The target is the thiamine S protein from Methanomicrobiaceae.

Target sequence: MRIKIKFYARFQEYFGSEIIKEIDNNSTDTLKSIAKSVTEDNPEGQAFIFDDAGNFYDYVILMKNGERIYSDDADEISAEDGDEIRIFPPVSGG

Starting nanobody, numbered sequentially along the chain: QVQLVETGGGLVQAGGSLRLSCAASGSTSSILSTGWFRQAPGKEREFVATIILLFDLTYYADSVKGRFTISRDNGKNMVYLQMHSLKPEDTAIYYCAAARVARILSAGEVDYWGQGTQVTVSS

Co-folded model of the target and the binder:
């Protein structure tokens, strides 16, 4: 299956704007495991996404196909073919 | 090896203002967040404010929201705590804190502590 991961704002400085990830159709990968996999080659950038327990920081905004995914759910949601995952840093302002 | 040095503490009347500074030196490239904690006599050290350096994202304890502002100079070397509308209950030793994680909300997340600066607010 093919998954598109998009990074925004200052995360682009570490990971670029888009990564295409190919994973096995039998995969049990979650949104969290996929995000860890595509960011592991840049540990400096990854340190601003995941805490020392391996969880997303609460300020990281995740979307799957335009729908907000909260960090508590990211480890329970499996990826599907054609999914678009967006990862945003916090935004300033109200 | 990171060293943190606080300055700017002192005696101030209630309703007054102070600005604390924290200078960081040594191997600072691994520091992702800095913050301030305080300890009043006979109490546990408590969180005051933190700033996540990449985003300048700030968090405050409820007891100081609207009165205190954390900020930094460009780069990781100077962090400030601007304190306004000071109250006697703000009297404490204030500690600069730094961490290798992107957020400090508890003392257990702190990797480096300063030696502290005394703030005394008289009524």
């Amino acid at each position: 299956m093919r998954i598109k991961i998009k990074f925004y704002a200052r995360f682009q400085e570490y990971f670029g704007s888009e990564i295409i990830k190919e994973i096995d159709n039998n995969s049990t990968d979650t949104l969290k495991s996929i995000a860890k996999s595509v960011t592991e080659d840049n540990p400096e950038g990854q340190a601003f996404i995941f805490d020392d327990a391996g969880n997303f920081y609460d300020y990281v905004i995740l979307m799957k196909n335009g729908e907000r995914i909260y960090s508590d759910d990211a480890d329970e949601i499996s990826a599907e073919d054609g999914d678009e995952i967006r990862i945003f840093p916090p935004v300033s302002g109200g | 090896q990171v060293q943190l040095v606080e300055t700017g503490g002192g005696l101030v009347q209630a309703g007054g203002s102070l600005r604390l500074s924290c200078a960081a030196s040594g191997s600072t490239s691994s520091i992702l967040s800095t913050g301030w904690f305080r300890q009043a006599p006979g109490k546990e050290r408590e969180f005051v404010a933190t700033i996540i350096l990449l985003f300048d994202l700030t968090y405050y304890a409820d007891s100081v929201k609207g009165r205190f502002t954390i900020s930094r100079d460009n780069g990781k070397n100077m962090v400030y705590l601007q304190m306004h509308s000071l109250k006697p209950e703000d009297t404490a030793i204030y500690y600069c804190a730094a961490a290798r994680v992107a957020r400090i909300l508890s003392a257990g997340e702190v990797d480096y502590w300063g030696q502290g600066t005394q703030v005394t607010v008289s009524s």

Every structure and outcome here comes from computed predictions of the interface, and no affinity has been measured.

## Design 1: R103M

R103M swaps a charged arginine in the binder's CDR3 for neutral methionine, and predicted affinity decreases. Neither version docks in a reliable orientation, so there are no contacts to explain the drop. The starting nanobody remains the working design, the one that each new edit builds on.

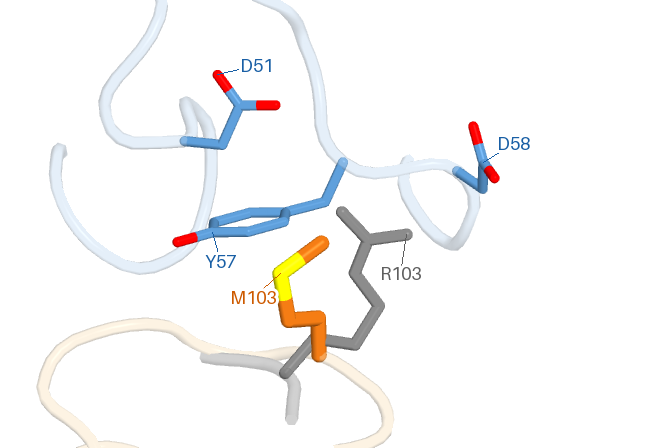
R103M near target D51, Y57 and D58, with the old side chain in gray, the new one in orange and target residues in blue. The close-ups each come from a single predicted structure, whose polar contacts are dashed; the text follows the consensus of the predictions, so the two can differ.

## Design 2: A102G

With A102G, also in CDR3, predicted binding is stronger. A well-defined complex appears, in which G102 forms a backbone-to-backbone hydrogen bond with target A47 and a backbone hydrogen bond to target Y57. Glycine's flexibility may help the loop settle in this particular sequence. This becomes the working design.

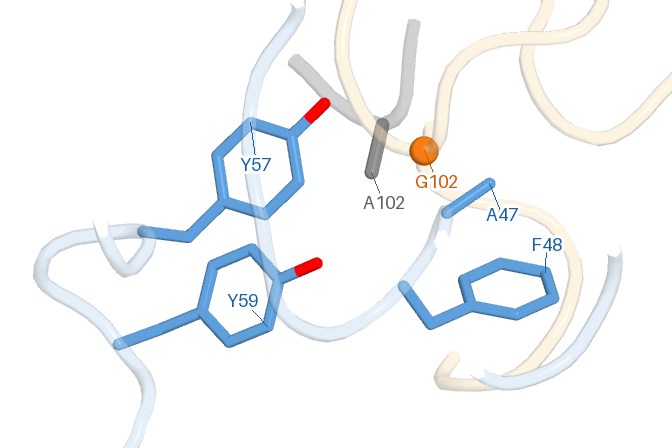
A102G beside target A47, F48, Y57 and Y59.

## Design 3: L32Y

L32Y puts an aromatic ring in CDR1, and the modelled interaction gets much weaker. Leucine rests against the target's helical residues E44 and F48, while the tyrosine variant has no dependable placement. The larger side chain may be hard to accommodate with the rest of the binder as it stands, so leucine stays.

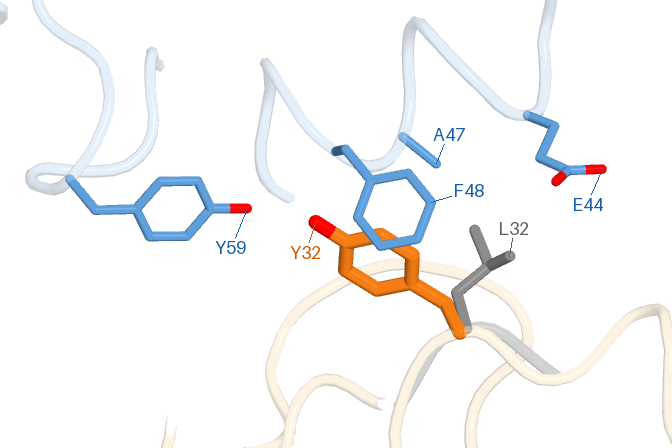
L32Y overlaid on the working design's pose, near target E44, A47, F48 and Y59.

## Design 4: L32Y and L54M

Pairing L32Y with L54M in CDR2 has a strongly negative predicted effect. In the working design, L54 nestles against target R10 and F48 and makes a backbone hydrogen bond to R10. The variant's docking is uncertain. Since L32Y alone does similar damage, we learn little about methionine, and neither edit is kept.

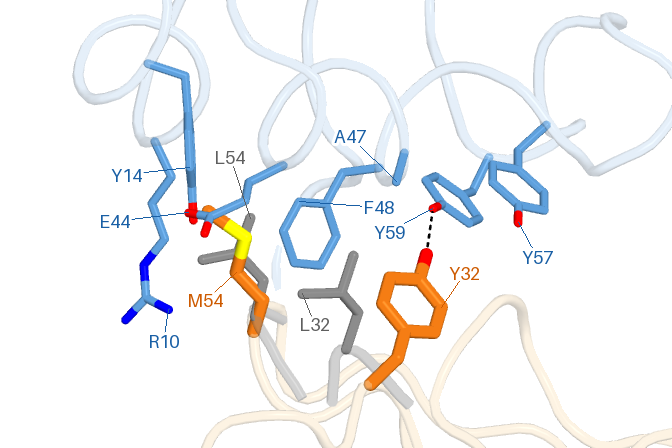
L54M and L32Y among target residues including R10, Y14, E44 and F48.

## Design 5: R100G

R100G removes a long CDR3 side chain, and predicted affinity is essentially unchanged. Arginine and glycine both just graze target A47, which suggests that this side chain contributes little to the interface. The working design keeps R100.

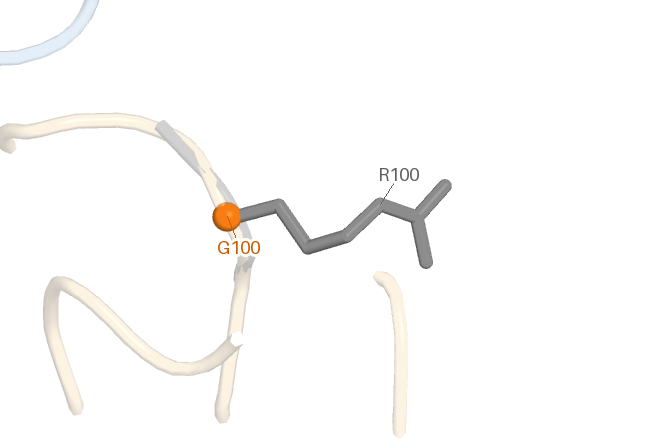
R100G, with no target residue close enough to draw.

## Design 6: F55L and Y59Q

Two edits in the binder's CDR2, F55L and Y59Q, give a design that is predicted to bind far more weakly. F55 normally lies against a largely hydrophobic patch of target F11, Y59, P89 and P90, whereas the binder's own Y59 only brushes target D58 and Y59.

The variant has no clear binding mode. Losing the F55 ring is the likelier cause, but the pair cannot be separated, and both are dropped.

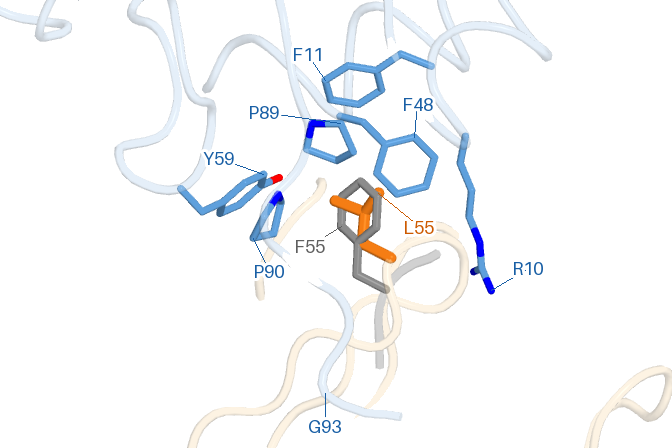
F55L near target F11, F48, Y59, P89 and P90.

## Design 7: L54N

Predicted affinity decreases sharply with L54N in CDR2. Asparagine is close to leucine in size but polar, and the model can no longer place the binder with confidence. Either residue could offer a backbone hydrogen bond to target R10, so the loss probably reflects leucine's nonpolar contact with R10 and F48. L54 stays.

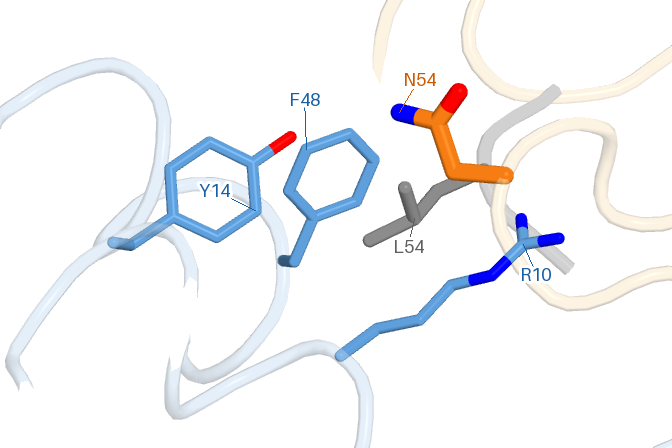
L54N beside target R10, Y14 and F48.

## Design 8: L32Y and L57W

Combining L32Y with L57W in CDR2 makes predicted binding much weaker. The binder's L57 sits against target Y59 and P90, and the variant finds no convincing orientation. Tryptophan could be too bulky there, but L32Y is enough to account for the result. The working design is unchanged.

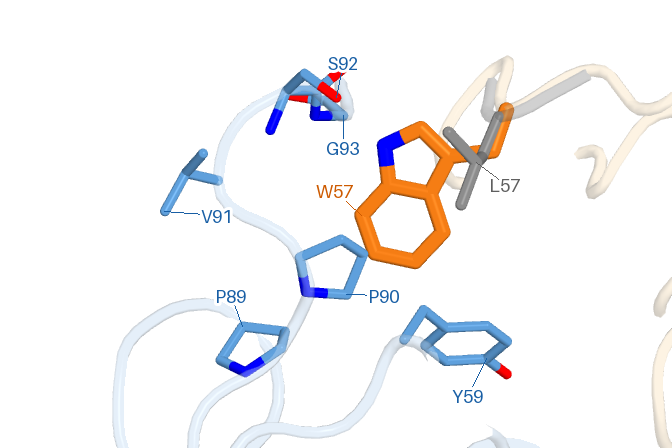
L57W overlaid on the working design's pose, near target Y59, P89, P90 and V91.

## Design 9: F55T and E109Q

F55T in CDR2 comes with E109Q in CDR3, and the predicted effect is strongly negative. Glutamine removes a negative charge that sits close to target D52, which should ease repulsion. Threonine, however, is too small to cover the patch that F55 occupies. That may be why the complex becomes ill-defined, though neither edit is isolated. Both are set aside.

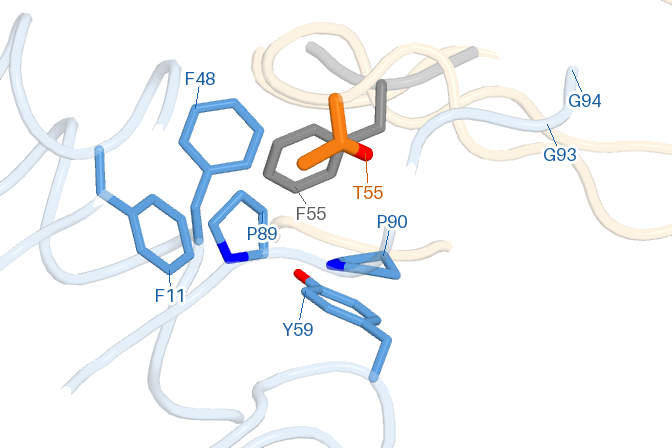
F55T near target F11, F48, Y59, P89 and P90.

## Design 10: G102N

The modelled interaction gets far weaker with G102N. Glycine brings the CDR3 backbone within hydrogen-bonding reach of target A47 and Y57, and with asparagine no reliable complex forms. A larger, polar side chain may not fit so close to the target. G102 is retained.

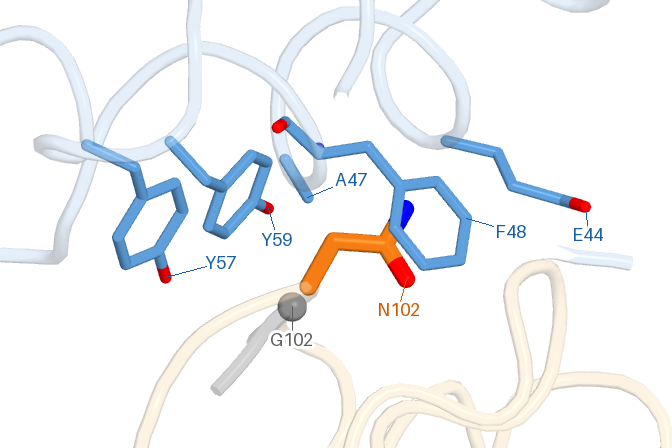
G102N overlaid on the working design's pose, near target A47, F48 and Y57.

## Design 11: R103M

R103M returns, this time alongside G102, and predicted affinity decreases steeply. R103 lies against target Y57, makes a backbone hydrogen bond to it and forms a salt bridge with target D58. Methionine is similarly long but uncharged, and it leaves the docking unresolved. The positive charge appears to matter, and arginine stays.

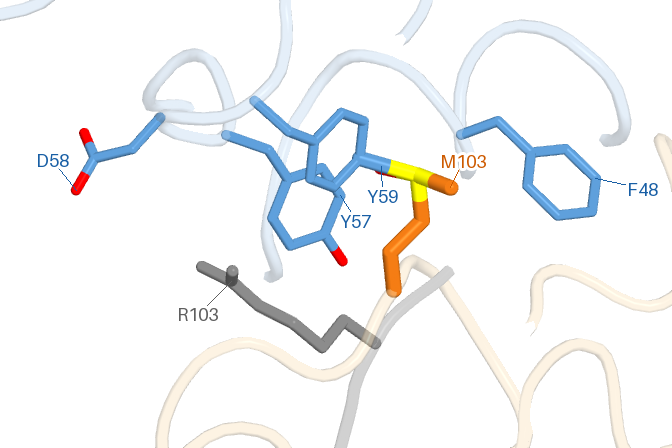
R103M beside target F48, Y57, D58 and Y59.

## Design 12: G102P and R103P

With G102P and R103P together in CDR3, the nanobody is predicted to bind much more weakly. Proline stiffens the chain and lacks a backbone NH, a poor prospect for a stretch that hydrogen bonds to target A47 and Y57. It also cannot replace the salt bridge to target D58. Any of these could explain the uncertain placement, and neither edit is carried forward.

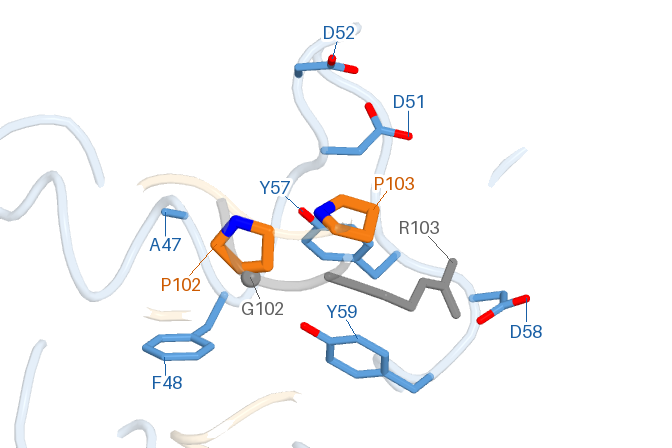
G102P and R103P overlaid on the working design's pose, near target A47, F48, Y57 and D58.

## Design 13: L57I

L57I is a conservative CDR2 edit, and predicted binding is weaker. Leucine's contacts with target Y59 and P90 give way to a poorly defined complex. Isoleucine is just as hydrophobic but branches nearer the backbone, so shape probably matters here. The working design keeps leucine.

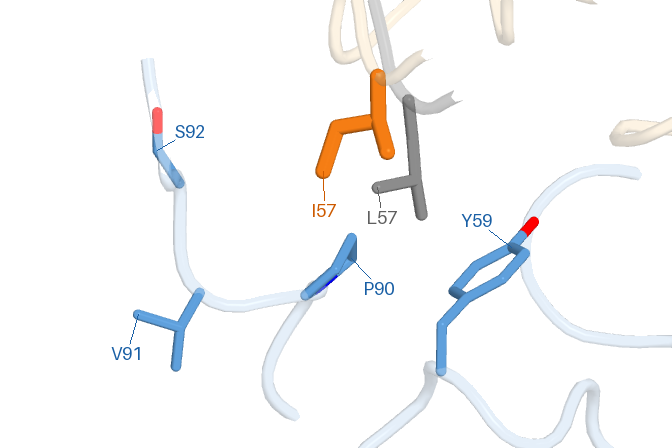
L57I near target Y59, P90, V91 and S92.

## Design 14: L32Y and E109Q

When L32Y is paired with E109Q, predicted affinity increases. Y32 keeps leucine's contacts with target E44 and F48 and also reaches A47. Q109 forms a hydrogen bond with target D52, where glutamate had placed two negative charges close together.

This design differs from design 3 only by E109Q, so that edit turns the outcome around, plausibly by relieving the repulsion. Whether tyrosine adds anything beyond that is untested. Both edits enter the working design.

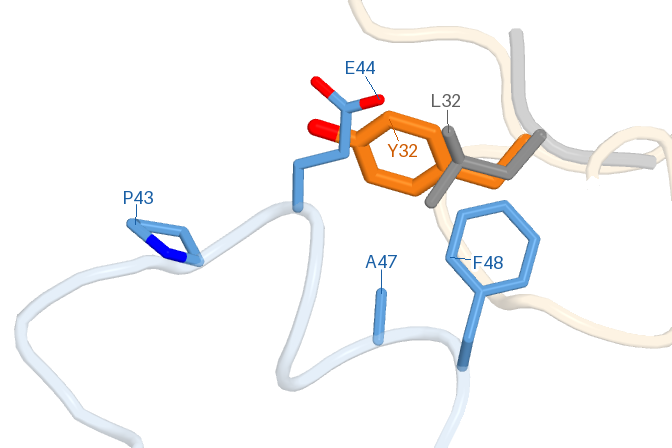
L32Y beside target P43, E44, A47 and F48.

## Design 15: L54A and R103G

Shortening two side chains, with L54A in CDR2 and R103G in CDR3, makes the modelled interaction much weaker. L54 now touches target Y14 as well as R10 and F48, and R103 still pairs with target D58. The variant cannot be placed reliably. Both positions have been sensitive to single edits, so either could be responsible, and both are left as they were.

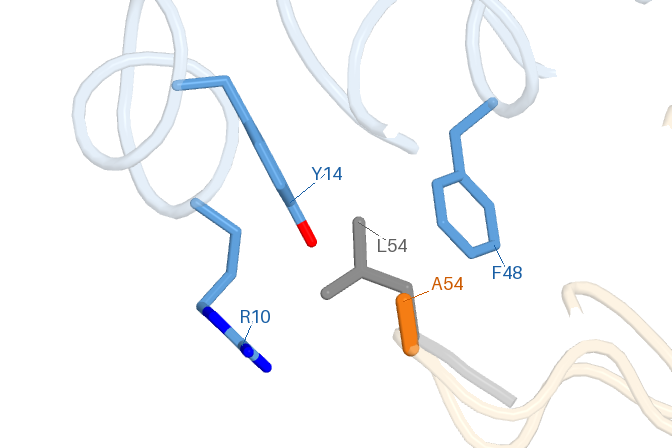
L54A overlaid on the working design's pose, near target R10, Y14 and F48.

## Design 16: S106D

S106D adds a negative charge to CDR3, and the predicted effect is strongly negative. S106 has no consistent contact with the target, yet the aspartate variant loses its defined binding mode. The contacts do not explain this, although a change in loop shape is possible. Serine stays.

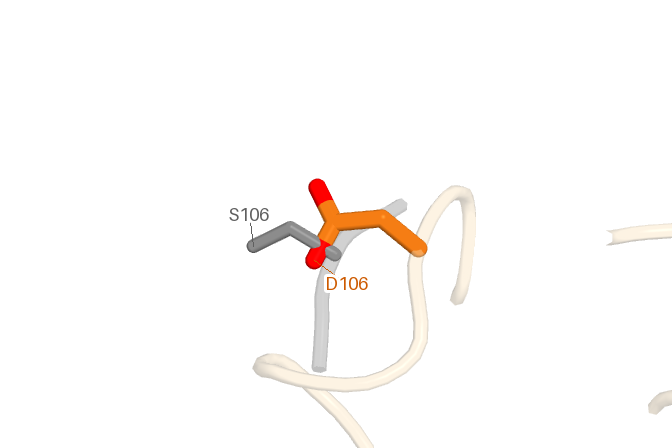
S106D, with no target residue in drawing range.

## Design 17: S29F and G102A

With S29F in CDR1 and G102A in CDR3, the design is predicted to bind more tightly. Binder position 29 makes no lasting target contact as either residue. A102 gives up the backbone bond to target A47, keeps the one to Y57, and now nestles against F48 and Y57. Elsewhere, R103 loses its backbone hydrogen bond to target Y57, and Q109 loses its bond to target D52.

The added packing may outweigh those losses, but an indirect effect of F29 cannot be excluded. The starting nanobody also has A102, so alanine's value seems to depend on context. Both edits are carried forward.

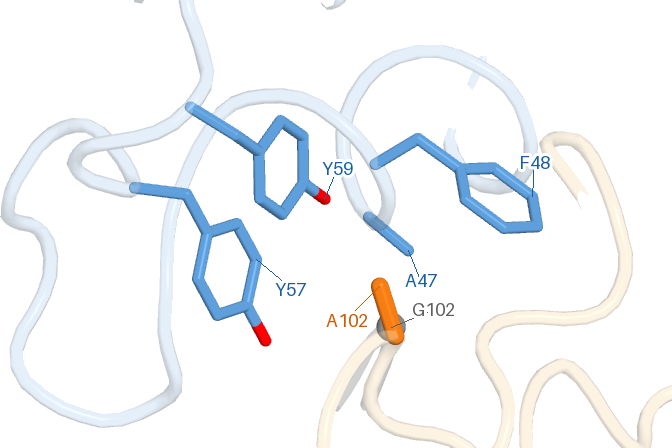
G102A beside target A47, F48, Y57 and Y59.

## Design 18: A102P and R103G

Predicted binding is far weaker with A102P and R103G in CDR3. Proline may disrupt A102's backbone hydrogen bond and its fit against target F48 and Y57, while glycine removes the side chain that pairs with target D58. No trustworthy complex remains to tell these effects apart, and the working design stands.

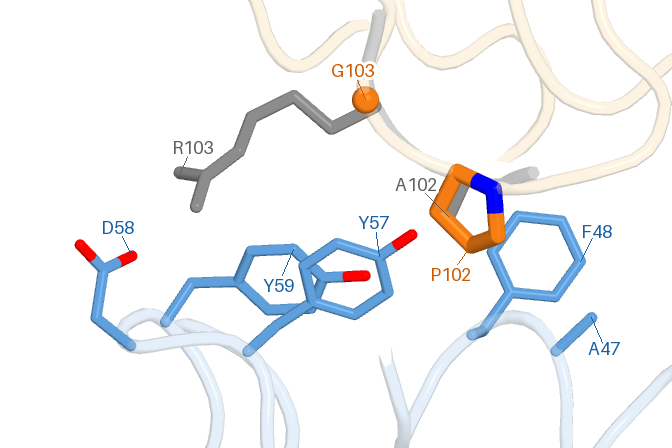
A102P and R103G overlaid on the working design's pose, near target F48, Y57 and D58.

## Design 19: L105E

L105E replaces a hydrophobic CDR3 residue with a charged one, and predicted affinity increases. Neither side chain touches the target consistently, but the hydrogen bond between Q109 and target D52 returns. The effect is presumably indirect, perhaps through the way the loop sits. The edit is kept.

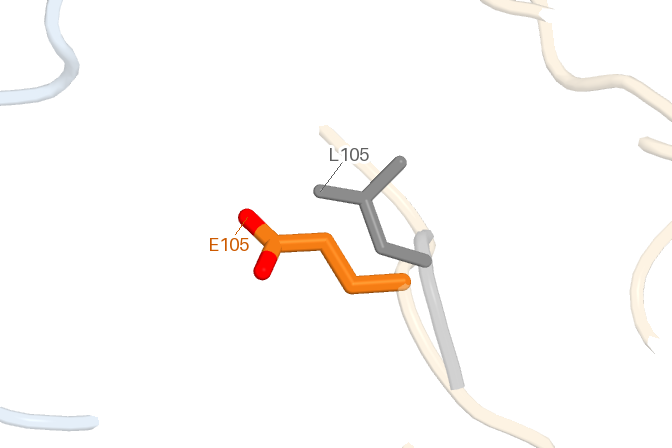
L105E, with no target residue near enough to show.

## What this target wants

Design 19 is the best overall, with a confidently modelled interface and much stronger predicted binding than the starting nanobody. It carries S29F, L32Y, L105E and E109Q, with position 102 back at alanine.

Its sequence: QVQLVETGGGLVQAGGSLRLSCAASGSTFSIYSTGWFRQAPGKEREFVATIILLFDLTYYADSVKGRFTISRDNGKNMVYLQMHSLKPEDTAIYYCAAARVARIESAGQVDYWGQGTQVTVSS

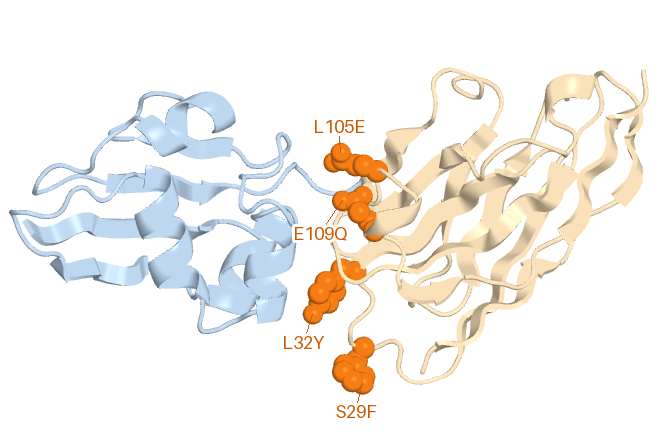
The whole final complex, with the target in pale blue, the binder in pale orange and side chains that differ from the start as orange spheres.

The predictions favor a hydrophobic CDR2. The binder's I52 meets target F48 and Y59, L54 meets R10, Y14 and F48, F55 spans F11, F48, Y59, P89 and P90, and L57 lies against Y59 and P90. Leucine is preferred at 54 and 57, and the ring at 55 looks worth keeping, although it is only ever replaced alongside another edit. In CDR1, tyrosine at 32 covers target E44, A47 and F48, but it is favored only in designs that also carry Q109.

In CDR3, the predictions favor a small residue at 102, glycine or alanine depending on context, and arginine at 103 to pair with target D58. Near target D52, where the binder's V101 also rests, they favor a neutral hydrogen-bonding partner at 109. Glutamate suits 105, and 100 tolerates losing its side chain. They weigh against asparagine at 54 or 102, isoleucine at 57, aspartate at 106, and any design that puts proline at 102 or gives up the arginine at 103.